# Designing a nanobody against a bacterial DUF6883 protein

The target is a bacterial DUF6883 domain-containing protein, possibly one domain of it: MQLPNASAAIVDRAKLTDYCLNPEHPRGRHKARVFAAVLGLGPADADMLQRALIEAAQDYEAVPTGTNAFGELYTIDFPLSGPRGRATIRSNWIAPRGEKRPRFVTCYLREAESSTRLS

The starting binder is a nanobody (VHH) of 118 residues: EVQLVESGGGLVQPGGSLTLSCAASGSTSIIDTMAWYRQAPGKKRELVAGIYRDGGATYMDSVKGRFTISRDNAKNSVYLQMNSLRAEDTAVYYCAAGSLGELGPDYWGQGTLVTVSS

The predicted pose of the binder on its target:
């Protein structure tokens, strides 16, 4: 299915710069280091990743994964190419209760099938 | 790590108002969402209202129009203005915070009791 109200999706840039692409984040650094190693993406690439996520929300299938207290949960998998390679990105989204606009939560490389082993 | 401290609970008559406050300290830069949950005796803990960094808010249906959540990012604080209080709003209210990249809360306050009784 399509993410509800996908054209109005919110992708908070801070989630990309401070978490997903931040190699120094206490909880997200392993995911961020995979982005750097496999795709060559770091915090300076946040605008490109933001645009890719906004496009993916509109262009790729959203799979419902359940609900929590804040709303309905979805995953969207999409391909992404960077300077070092290509990968499938898994992105997590929420459609909050009482709010029309879906919100990006986090993303990470789902599979590194076409890339060099790095860990 | 994040510590949350609630205040503002108390006894109030039906139709009355209270404001709950919660201050976050510690590693506050990792906080994305802040929220108020409540738990009445014998019931499951439930989300009352939540608020994102950008001010986007969500409310449970039974409190819409009566409660307002707000946040002051500079003070790392979240507030719950509760108006038109009813007996069924009686509960322990918990402040909660969720980290960037997480789907739900991973930090909790100790709770503040709100009693709505004539």
């Amino acid at each position: 299915m399509q993410l509800p109200n996908a054209s109005a999706a919110i992708v908070d840039r801070a989630k990309l710069t401070d978490y997903c692409l931040n190699p120094e984040h206490p909880r997200g650094r392993h995911k961020a280091r995979v982005f750097a190693a496999v795709l060559g993406l770091g915090p300076a690439d946040a605008d490109m990743l933001q645009r890719a996520l906004i496009e993916a929300a509109q262009d790729y299938e959203a799979v419902p994964t359940g609900t929590n207290a804040f709303g309905e949960l979805y995953t969207i998998d999409f391909p992404l190419s960077g300077p070092r390679g290509r990968a499938t990105i898994r992105s997590n989204w929420i459609a909050p209760r009482g709010e029309k606009r879906p919100r990006f939560v986090t993303c990470y490389l789902r599979e590194a099938e076409s890339s060099t082993r790095l860990s | 790590e994040v510590q949350l401290v609630e205040s503002g609970g108390g006894l109030v008559q039906p139709g009355g108002s209270l404001t709950l406050s919660c201050a976050a300290s510690g590693s506050t830069s990792i906080i994305d969402t802040m929220a108020w949950y409540r738990q009445a005796p014998g019931k499951k803990r439930e989300l009352v209202a939540g608020i994102y960094r950008d001010g986007g808010a969500t409310y449970m249906d039974s409190v819409k129009g009566r409660f307002t959540i707000s946040r002051d990012n500079a003070k790392n604080s979240v507030y719950l203005q509760m108006n038109s209080l009813r007996a069924e709003d009686t509960a322990v209210y918990y402040c909660a915070a969720g980290s960037l990249g997480e789907l739900g809360p991973d930090y909790w306050g100790q709770g503040t009791l709100v009693t709505v009784s004539s």

The site on the target mixes charged residues (Asp12, Lys15, Asp18, Arg27, Glu99, Arg103) with nonpolar and aromatic ones (Tyr19, Phe70, Leu73, Pro96, Val105). Numbering is sequential along each chain and follows no antibody scheme. Every structure and binding outcome here is computed rather than measured. Each step changes the working design, meaning the best one so far.

## Step 1. Position 104

What happens on changing the binder's glycine 104 to glutamate, in CDR3?

Prediction: Predicted affinity rises, and the replacement is kept. Gly104 has no steady contact, and Glu104 only brushes the target's Asn68. Meanwhile, binder Leu100 stops resting against target Tyr19. These contacts do not explain the gain.

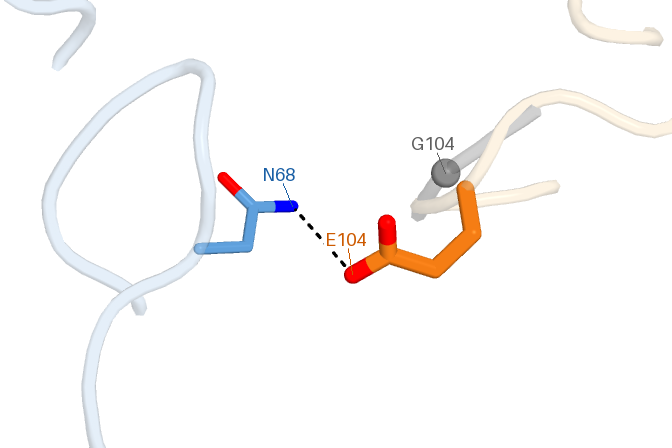
Glycine 104 to glutamate near target Asn68, with the old residue gray, the new one orange and the target blue. These views use one predicted model apiece and draw its polar contacts as dashes; the discussion ignores those that don't recur across predictions.

## Step 2. Position 99

How does the binder respond to changing serine 99 to glycine, in CDR3?

Prediction: Predicted affinity is about the same, so the working design stays as it is. Ser99 donates or accepts a hydrogen bond with target Arg27, while glycine makes no lasting contact. The bond therefore seems to contribute little overall.

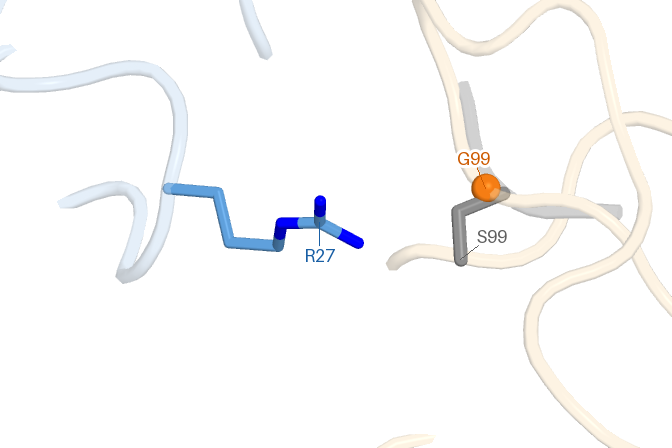
Serine 99 to glycine, with target Arg27.

## Step 3. Positions 52 and 106

What follows from changing tyrosine 52 to aspartate in CDR2 and aspartate 106 to glutamate in CDR3?

Prediction: This is expected to be a far weaker binder, and both replacements are dropped. Beforehand, binder Tyr52 lies against target Pro96 and Arg103, and binder Asp106 forms a salt bridge with target Arg27. The variant cannot be placed reliably on the target, so its contacts are unknown and neither replacement can be singled out.

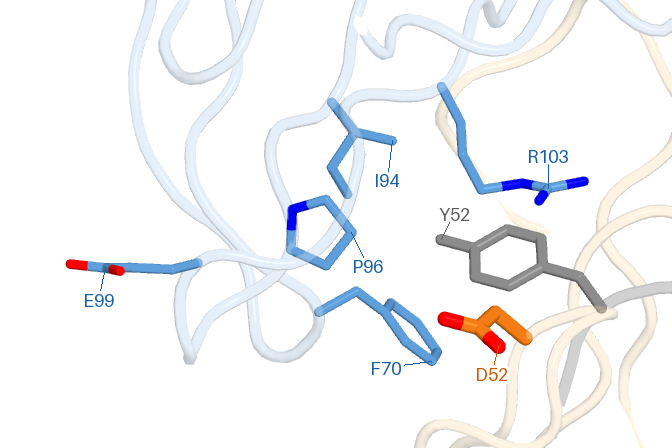
Tyrosine 52 to aspartate, with target Phe70, Pro96, Glu99 and Arg103.

## Step 4. Positions 53 and 99

What about arginine 53 to tryptophan in CDR2, together with serine 99 to tyrosine in CDR3?

Prediction: Predicted affinity falls sharply, and the pair is discarded. In the working design, Arg53 grazes target Asp12 and Ala14, and Ser99 hydrogen-bonds to target Arg27. The larger rings may be hard to accommodate, but there is no trustworthy model of this complex to show it.

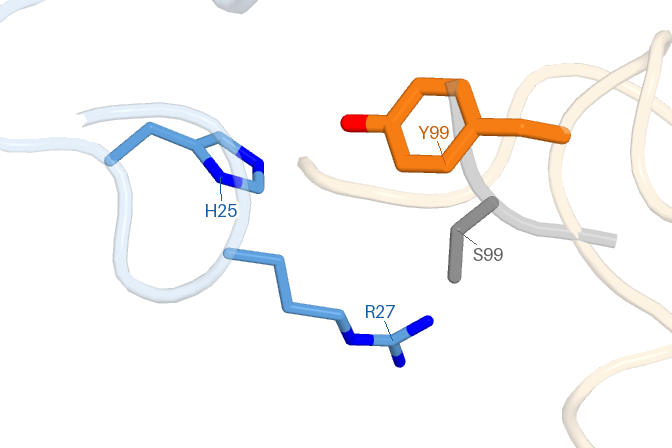
Serine 99 to tyrosine near target His25 and Arg27, with the variant laid onto the earlier design's pose.

## Step 5. Positions 54 and 99

How does aspartate 54 to leucine in CDR2 fare alongside serine 99 to glycine in CDR3?

Prediction: Predicted affinity is higher, and both replacements enter the working design. Binder position 54 trades a salt bridge with target Arg103 for packing against target Asp12, and position 99 gives up its bond to target Arg27. Elsewhere in the binder, Arg53 gains a salt bridge with target Asp12, the Gly55 backbone hydrogen-bonds to target Arg103, and Asp32 settles against target Lys15.

Since Gly99 alone is neutral in step 2, leucine is the likelier cause. Removing a negative charge near target Asp12 may let the loop sit more favorably.

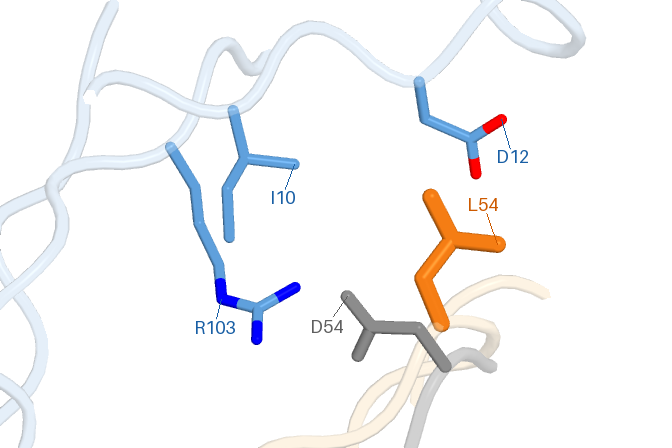
Aspartate 54 to leucine, with target Ile10, Asp12 and Arg103.

## Step 6. Position 28

What is the effect of threonine 28 to isoleucine, in CDR1?

Prediction: The variant is expected to be a stronger binder and becomes the working design. Neither residue touches the target steadily. However, binder Ile30 and Leu100 both gain packing against target Asp18, while binder Asp32 loses its packing with target Lys15. The benefit is probably indirect, through the way the loops sit.

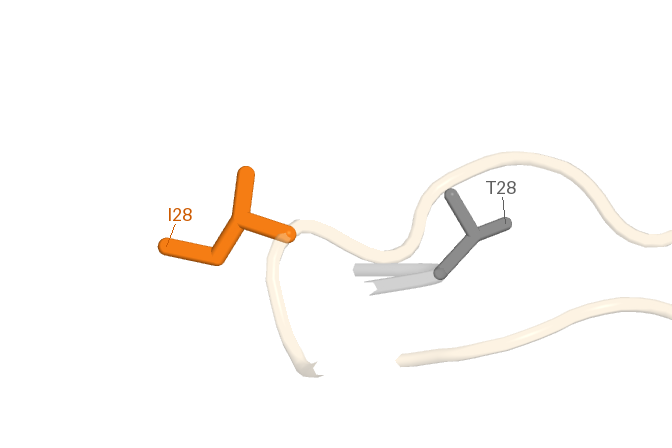
Threonine 28 to isoleucine, with the old binder laid onto the new pose and no target residue close enough to draw.

## Step 7. Positions 32 and 57

What comes of aspartate 32 to glutamine in CDR1, combined with alanine 57 to arginine in CDR2?

Prediction: Predicted affinity is much lower, so neither is kept. Binder Asp32, although close to the like-charged target Asp12, forms a salt bridge with target Lys15; neutral glutamine hardly reaches either. The binder's Ala57 backbone bonds to target Glu99, whereas Arg57 only skims target Arg97 and Glu99. Binder Leu100 also loses its packing along the target's helix, though Ile30 gains contact with target His25. Either replacement could be responsible.

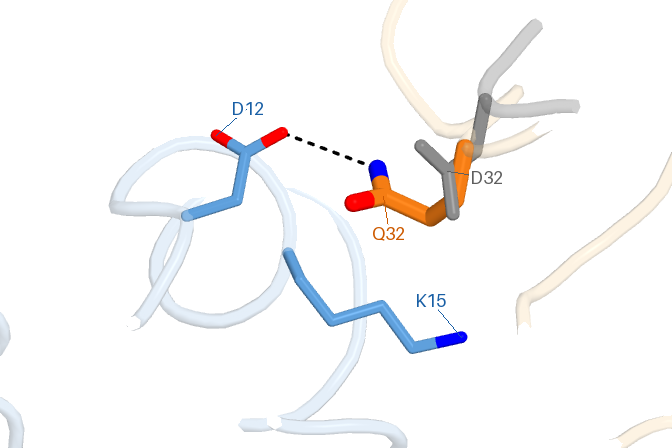
Aspartate 32 to glutamine, with target Asp12 and Lys15.

## Step 8. Position 56

What does glycine 56 to serine do in CDR2?

Prediction: Predicted affinity falls steeply, and glycine stays. Serine adds a hydrogen bond to target Arg103, which glycine scarcely touches. But the backbone bonds from binder Gly55 to target Arg103 and from binder Ala57 to target Glu99 disappear. Glycine allows backbone shapes that other residues disfavor, and this loop may need one.

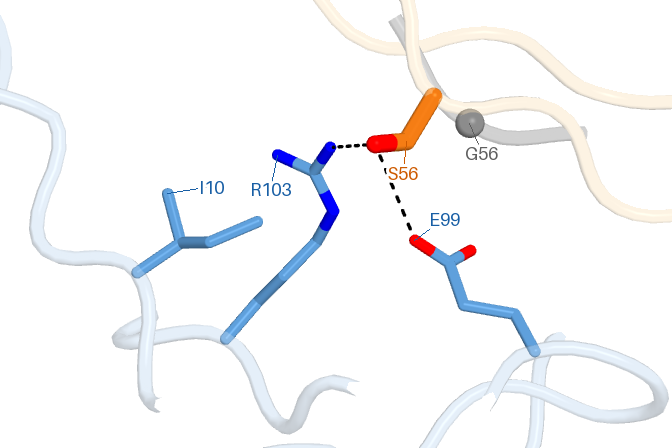
Glycine 56 to serine, with target Ile10, Glu99 and Arg103.

## Step 9. Position 98

How does glycine 98 to methionine, in CDR3, affect the design?

Prediction: A weaker binder is expected, and the replacement is set aside. Where glycine has no steady contact, methionine lies against target Phe70, and binder Thr33 joins it. At the same time, binder Ile30 loses its packing with target Asp18, and binder Leu100 with target Ala14. Those losses may outweigh the new nonpolar contact.

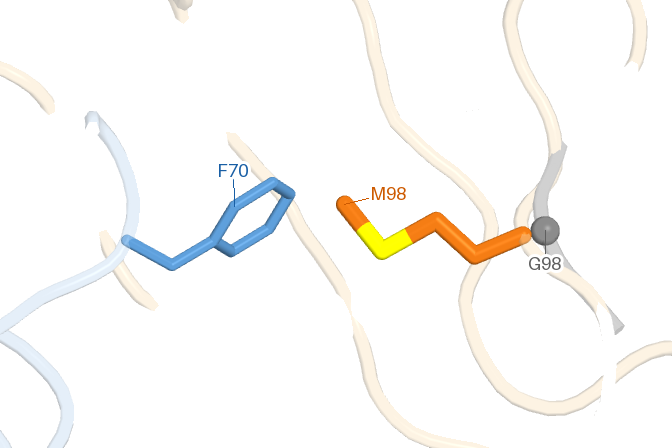
Glycine 98 to methionine, with target Phe70.

## Step 10. Position 54

What happens with leucine 54 to aspartate, which restores the starting residue in CDR2?

Prediction: Predicted affinity is far lower, so Leu54 remains. Aspartate regains its salt bridge with target Arg103 in place of leucine's packing against target Asp12. The binder loses the Arg53 bridge to target Asp12, the Gly55 bond to target Arg103 and the Ile30 contact with target Asp18. Mirroring step 5, this suggests that the contacts leucine permits are worth more than aspartate's own bridge.

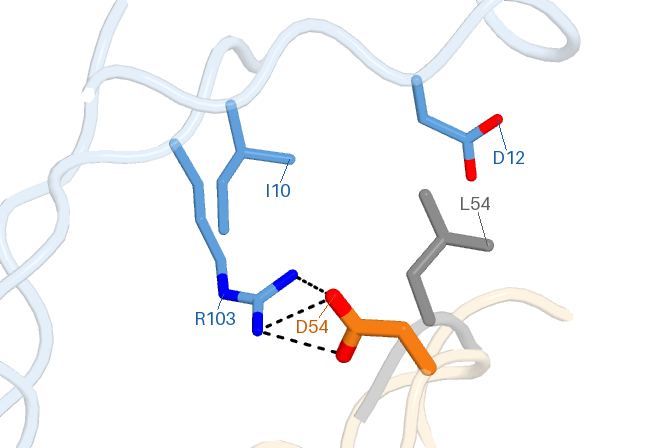
Leucine 54 to aspartate, with target Ile10, Asp12 and Arg103.

## Step 11. Position 103

What results from changing the binder's leucine 103 to isoleucine, in CDR3?

Prediction: Predicted affinity is essentially unchanged, and the working design keeps leucine. Both isomers rest against target Leu73 and Val105. The variant also shows a backbone bond from Ile103 to target Asn68, and binder Asp32 packs against target Lys15. This nonpolar patch appears to accept either shape.

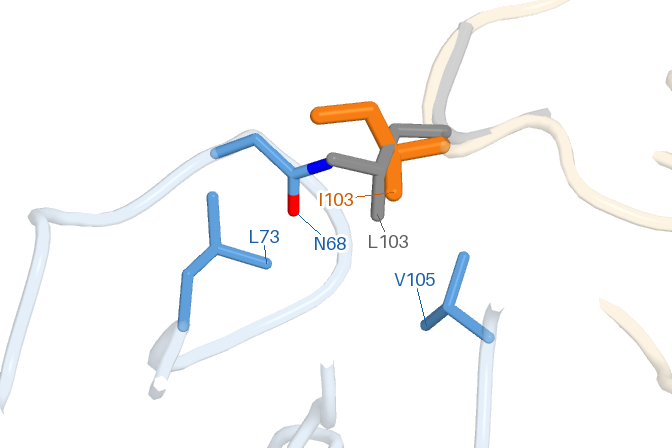
Leucine 103 to isoleucine, with target Asn68, Leu73 and Val105.

## Step 12. Positions 98 and 102

How do glycine 98 to isoleucine and glutamate 102 to leucine fare together in CDR3?

Prediction: Predicted affinity rises, and both are carried forward. Binder Ile98 and Thr33 now pack against target Phe70. Leu102 lies along target Arg27, replacing glutamate's salt bridge; arginine's hydrocarbon stem can suit a nonpolar neighbor. Binder Leu100 gains a backbone bond to that arginine while leaving target Ala14, and binder Asp32 packs against target Lys15. Neither replacement is tested alone, so the credit belongs to the pair.

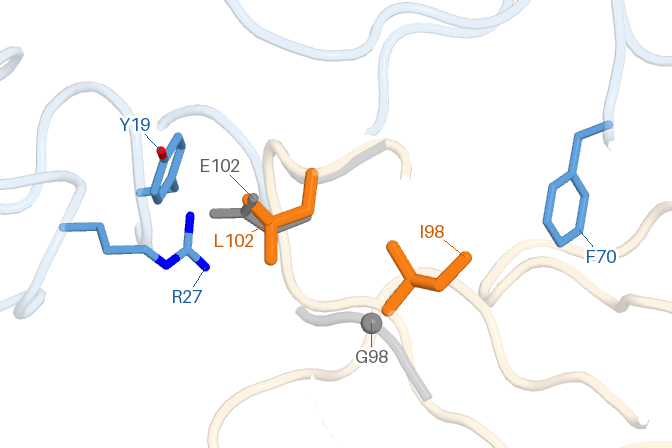
Glycine 98 to isoleucine and glutamate 102 to leucine, with target Tyr19, Arg27 and Phe70.

## Step 13. Position 101

What about glycine 101 to leucine, also in CDR3?

Prediction: This is expected to be a much weaker binder, and it is not kept. Leucine presses against target Tyr19 and Thr106, which glycine only brushes. However, target Arg27 loses both its bond to the binder's Leu100 backbone and its packing with binder Leu102. The added bulk probably displaces the loop, and new contacts from binder Tyr52 and Thr58 to target Phe70 do not compensate.

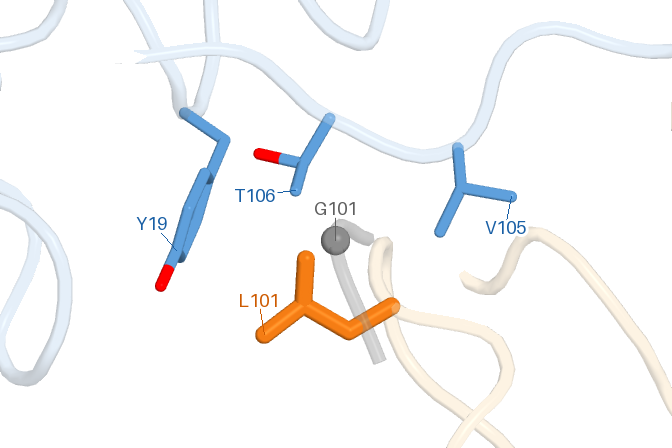
Glycine 101 to leucine, with target Tyr19, Val105 and Thr106.

## Step 14. Positions 52 and 99

What follows from tyrosine 52 to lysine in CDR2, plus glycine 99 to arginine in CDR3?

Prediction: Predicted affinity falls a long way, and both are dropped. Lys52 retains tyrosine's packing and forms a salt bridge with target Glu99, but brings positive charge close to target Arg103. Arg99 likewise lies against the positive target Arg27, which glycine hardly touches. Binder Ala57 loses its bond to target Glu99, and binder Leu100 its packing with target Asp18 and Tyr19. Repulsion at either position is a plausible cause.

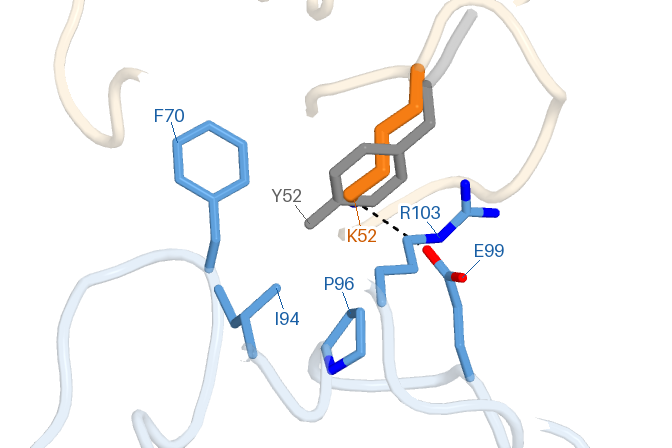
Tyrosine 52 to lysine, with target Phe70, Pro96, Glu99 and Arg103.

## Step 15. Position 56

How does the binder take glycine 56 to tryptophan, in CDR2?

Prediction: Predicted affinity is lower, leaving the working design unchanged. Tryptophan makes far more contact than glycine, covering target Pro96, Glu99 and Arg103 and hydrogen-bonding to Glu99. Yet the binder's Gly55 and Ala57 backbone bonds vanish, as they do with serine, and binder Tyr52 loses target Pro96. Loop shape again seems to matter more than added contact.

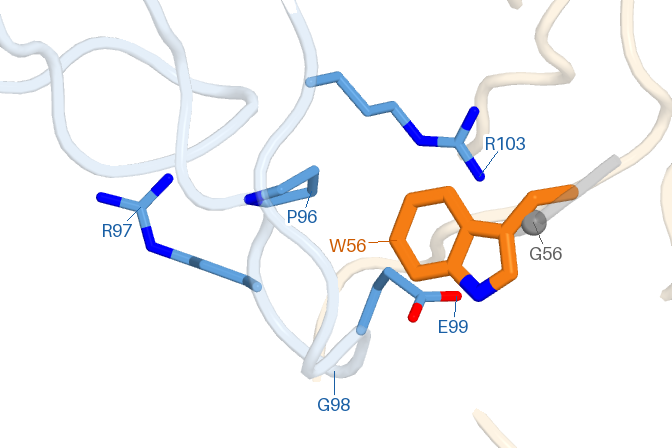
Glycine 56 to tryptophan, with target Pro96, Arg97, Gly98, Glu99 and Arg103.

## Step 16. Positions 52 and 56

What is the joint effect of tyrosine 52 to aspartate and glycine 56 to asparagine, in CDR2?

Prediction: The pair is expected to give a weaker binder and is discarded. Asp52 forms a salt bridge with target Arg103 instead of tyrosine's packing, while Asn56 only grazes target Ile10 and Arg103. Binder Gly55, Ala57 and Thr58 all lose hydrogen bonds to the target, though Thr58 gains contact with target Phe70. The lost bonds may explain the result, but the two replacements cannot be separated.

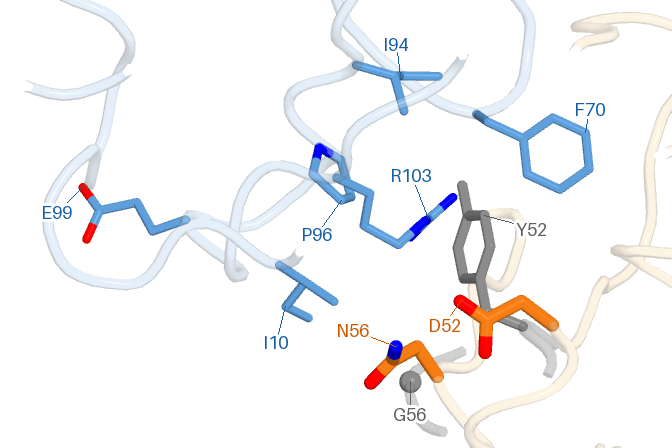
Tyrosine 52 to aspartate and glycine 56 to asparagine, with target Ile10, Phe70, Pro96, Glu99 and Arg103.

## Step 17. Position 52

What does tyrosine 52 to asparagine do by itself in CDR2?

Prediction: Predicted affinity falls, and tyrosine is retained. Asparagine hydrogen-bonds to target Glu99 but lacks the ring's packing against target Pro96 and Arg103. Binder Thr58 gains target Phe70, while the binder's Gly55 and Ala57 backbone bonds and its Asp32 packing with target Lys15 are lost. The ring may both cover the target and brace the loop.

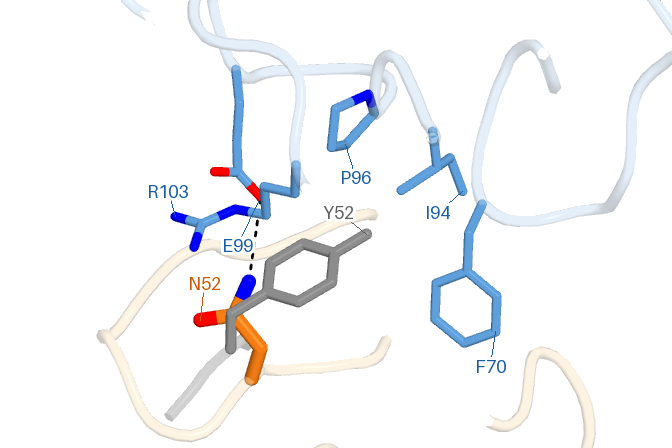
Tyrosine 52 to asparagine, with target Phe70, Pro96, Glu99 and Arg103.

## Step 18. Positions 50 and 53

What comes of glycine 50 to arginine with arginine 53 to glycine, both in CDR2?

Prediction: Predicted affinity is much lower, and neither is adopted. Arg50 packs against target Phe70, which glycine only skims, and bonds to its backbone. Gly53 gives up the salt bridge with target Asp12. Despite new contacts elsewhere, binder Asp32, Thr33 and Tyr52 lose packing with target Lys15, Phe70 and Pro96, respectively. Crowding at 50, the missing bridge or both could be responsible.

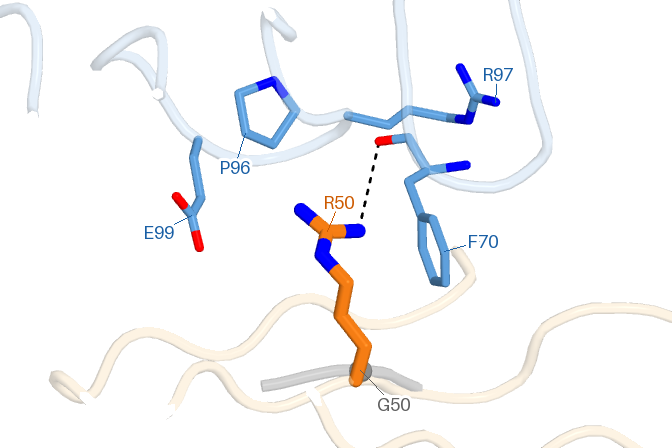
Glycine 50 to arginine, with target Phe70, Pro96, Arg97 and Glu99.

## The resulting design

The best design overall is the one from step 12: EVQLVESGGGLVQPGGSLTLSCAASGSISIIDTMAWYRQAPGKKRELVAGIYRLGGATYMDSVKGRFTISRDNAKNSVYLQMNSLRAEDTAVYYCAAIGLGLLEPDYWGQGTLVTVSS

It carries Ile28, Leu54, Ile98, Gly99, Leu102 and Glu104 in place of the starting residues. Its predicted affinity is far higher than at the start, and its interface is modelled with confidence.

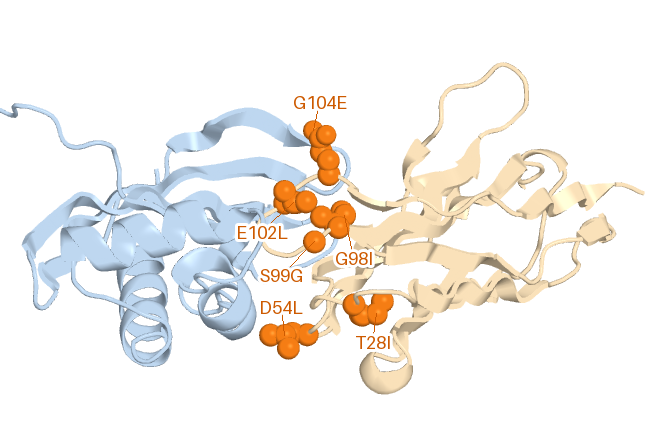
The whole final complex, with the target pale blue, the binder pale orange and the side chains that differ from the start as orange spheres.

## What does this target want from a binder?

In CDR2, the predictions favor tyrosine at 52 against target Pro96 and Arg103, and leucine over aspartate at 54, beside an Arg53 that pairs with target Asp12. They favor glycine at 56, apparently because it preserves the neighboring backbone bonds to target Arg103 and Glu99.

In CDR3, they favor nonpolar side chains: Leu100 on the target's Lys15, Asp18 and Tyr19, leucine or isoleucine at 103 on target Leu73 and Val105, and Ile98 with Leu102, as a pair, on target Phe70 and Arg27. In CDR1, the favored design keeps Asp32 opposite target Lys15. Binder Ile28 and Glu104 help with little or no direct contact.

The predictions disfavor adding side chains at binder glycines 56 and 101, removing the Tyr52 ring and, less certainly, placing positive charges beside the target's arginines. A new salt bridge or hydrogen bond is a poor trade here when it costs the loops their backbone bonds to the target.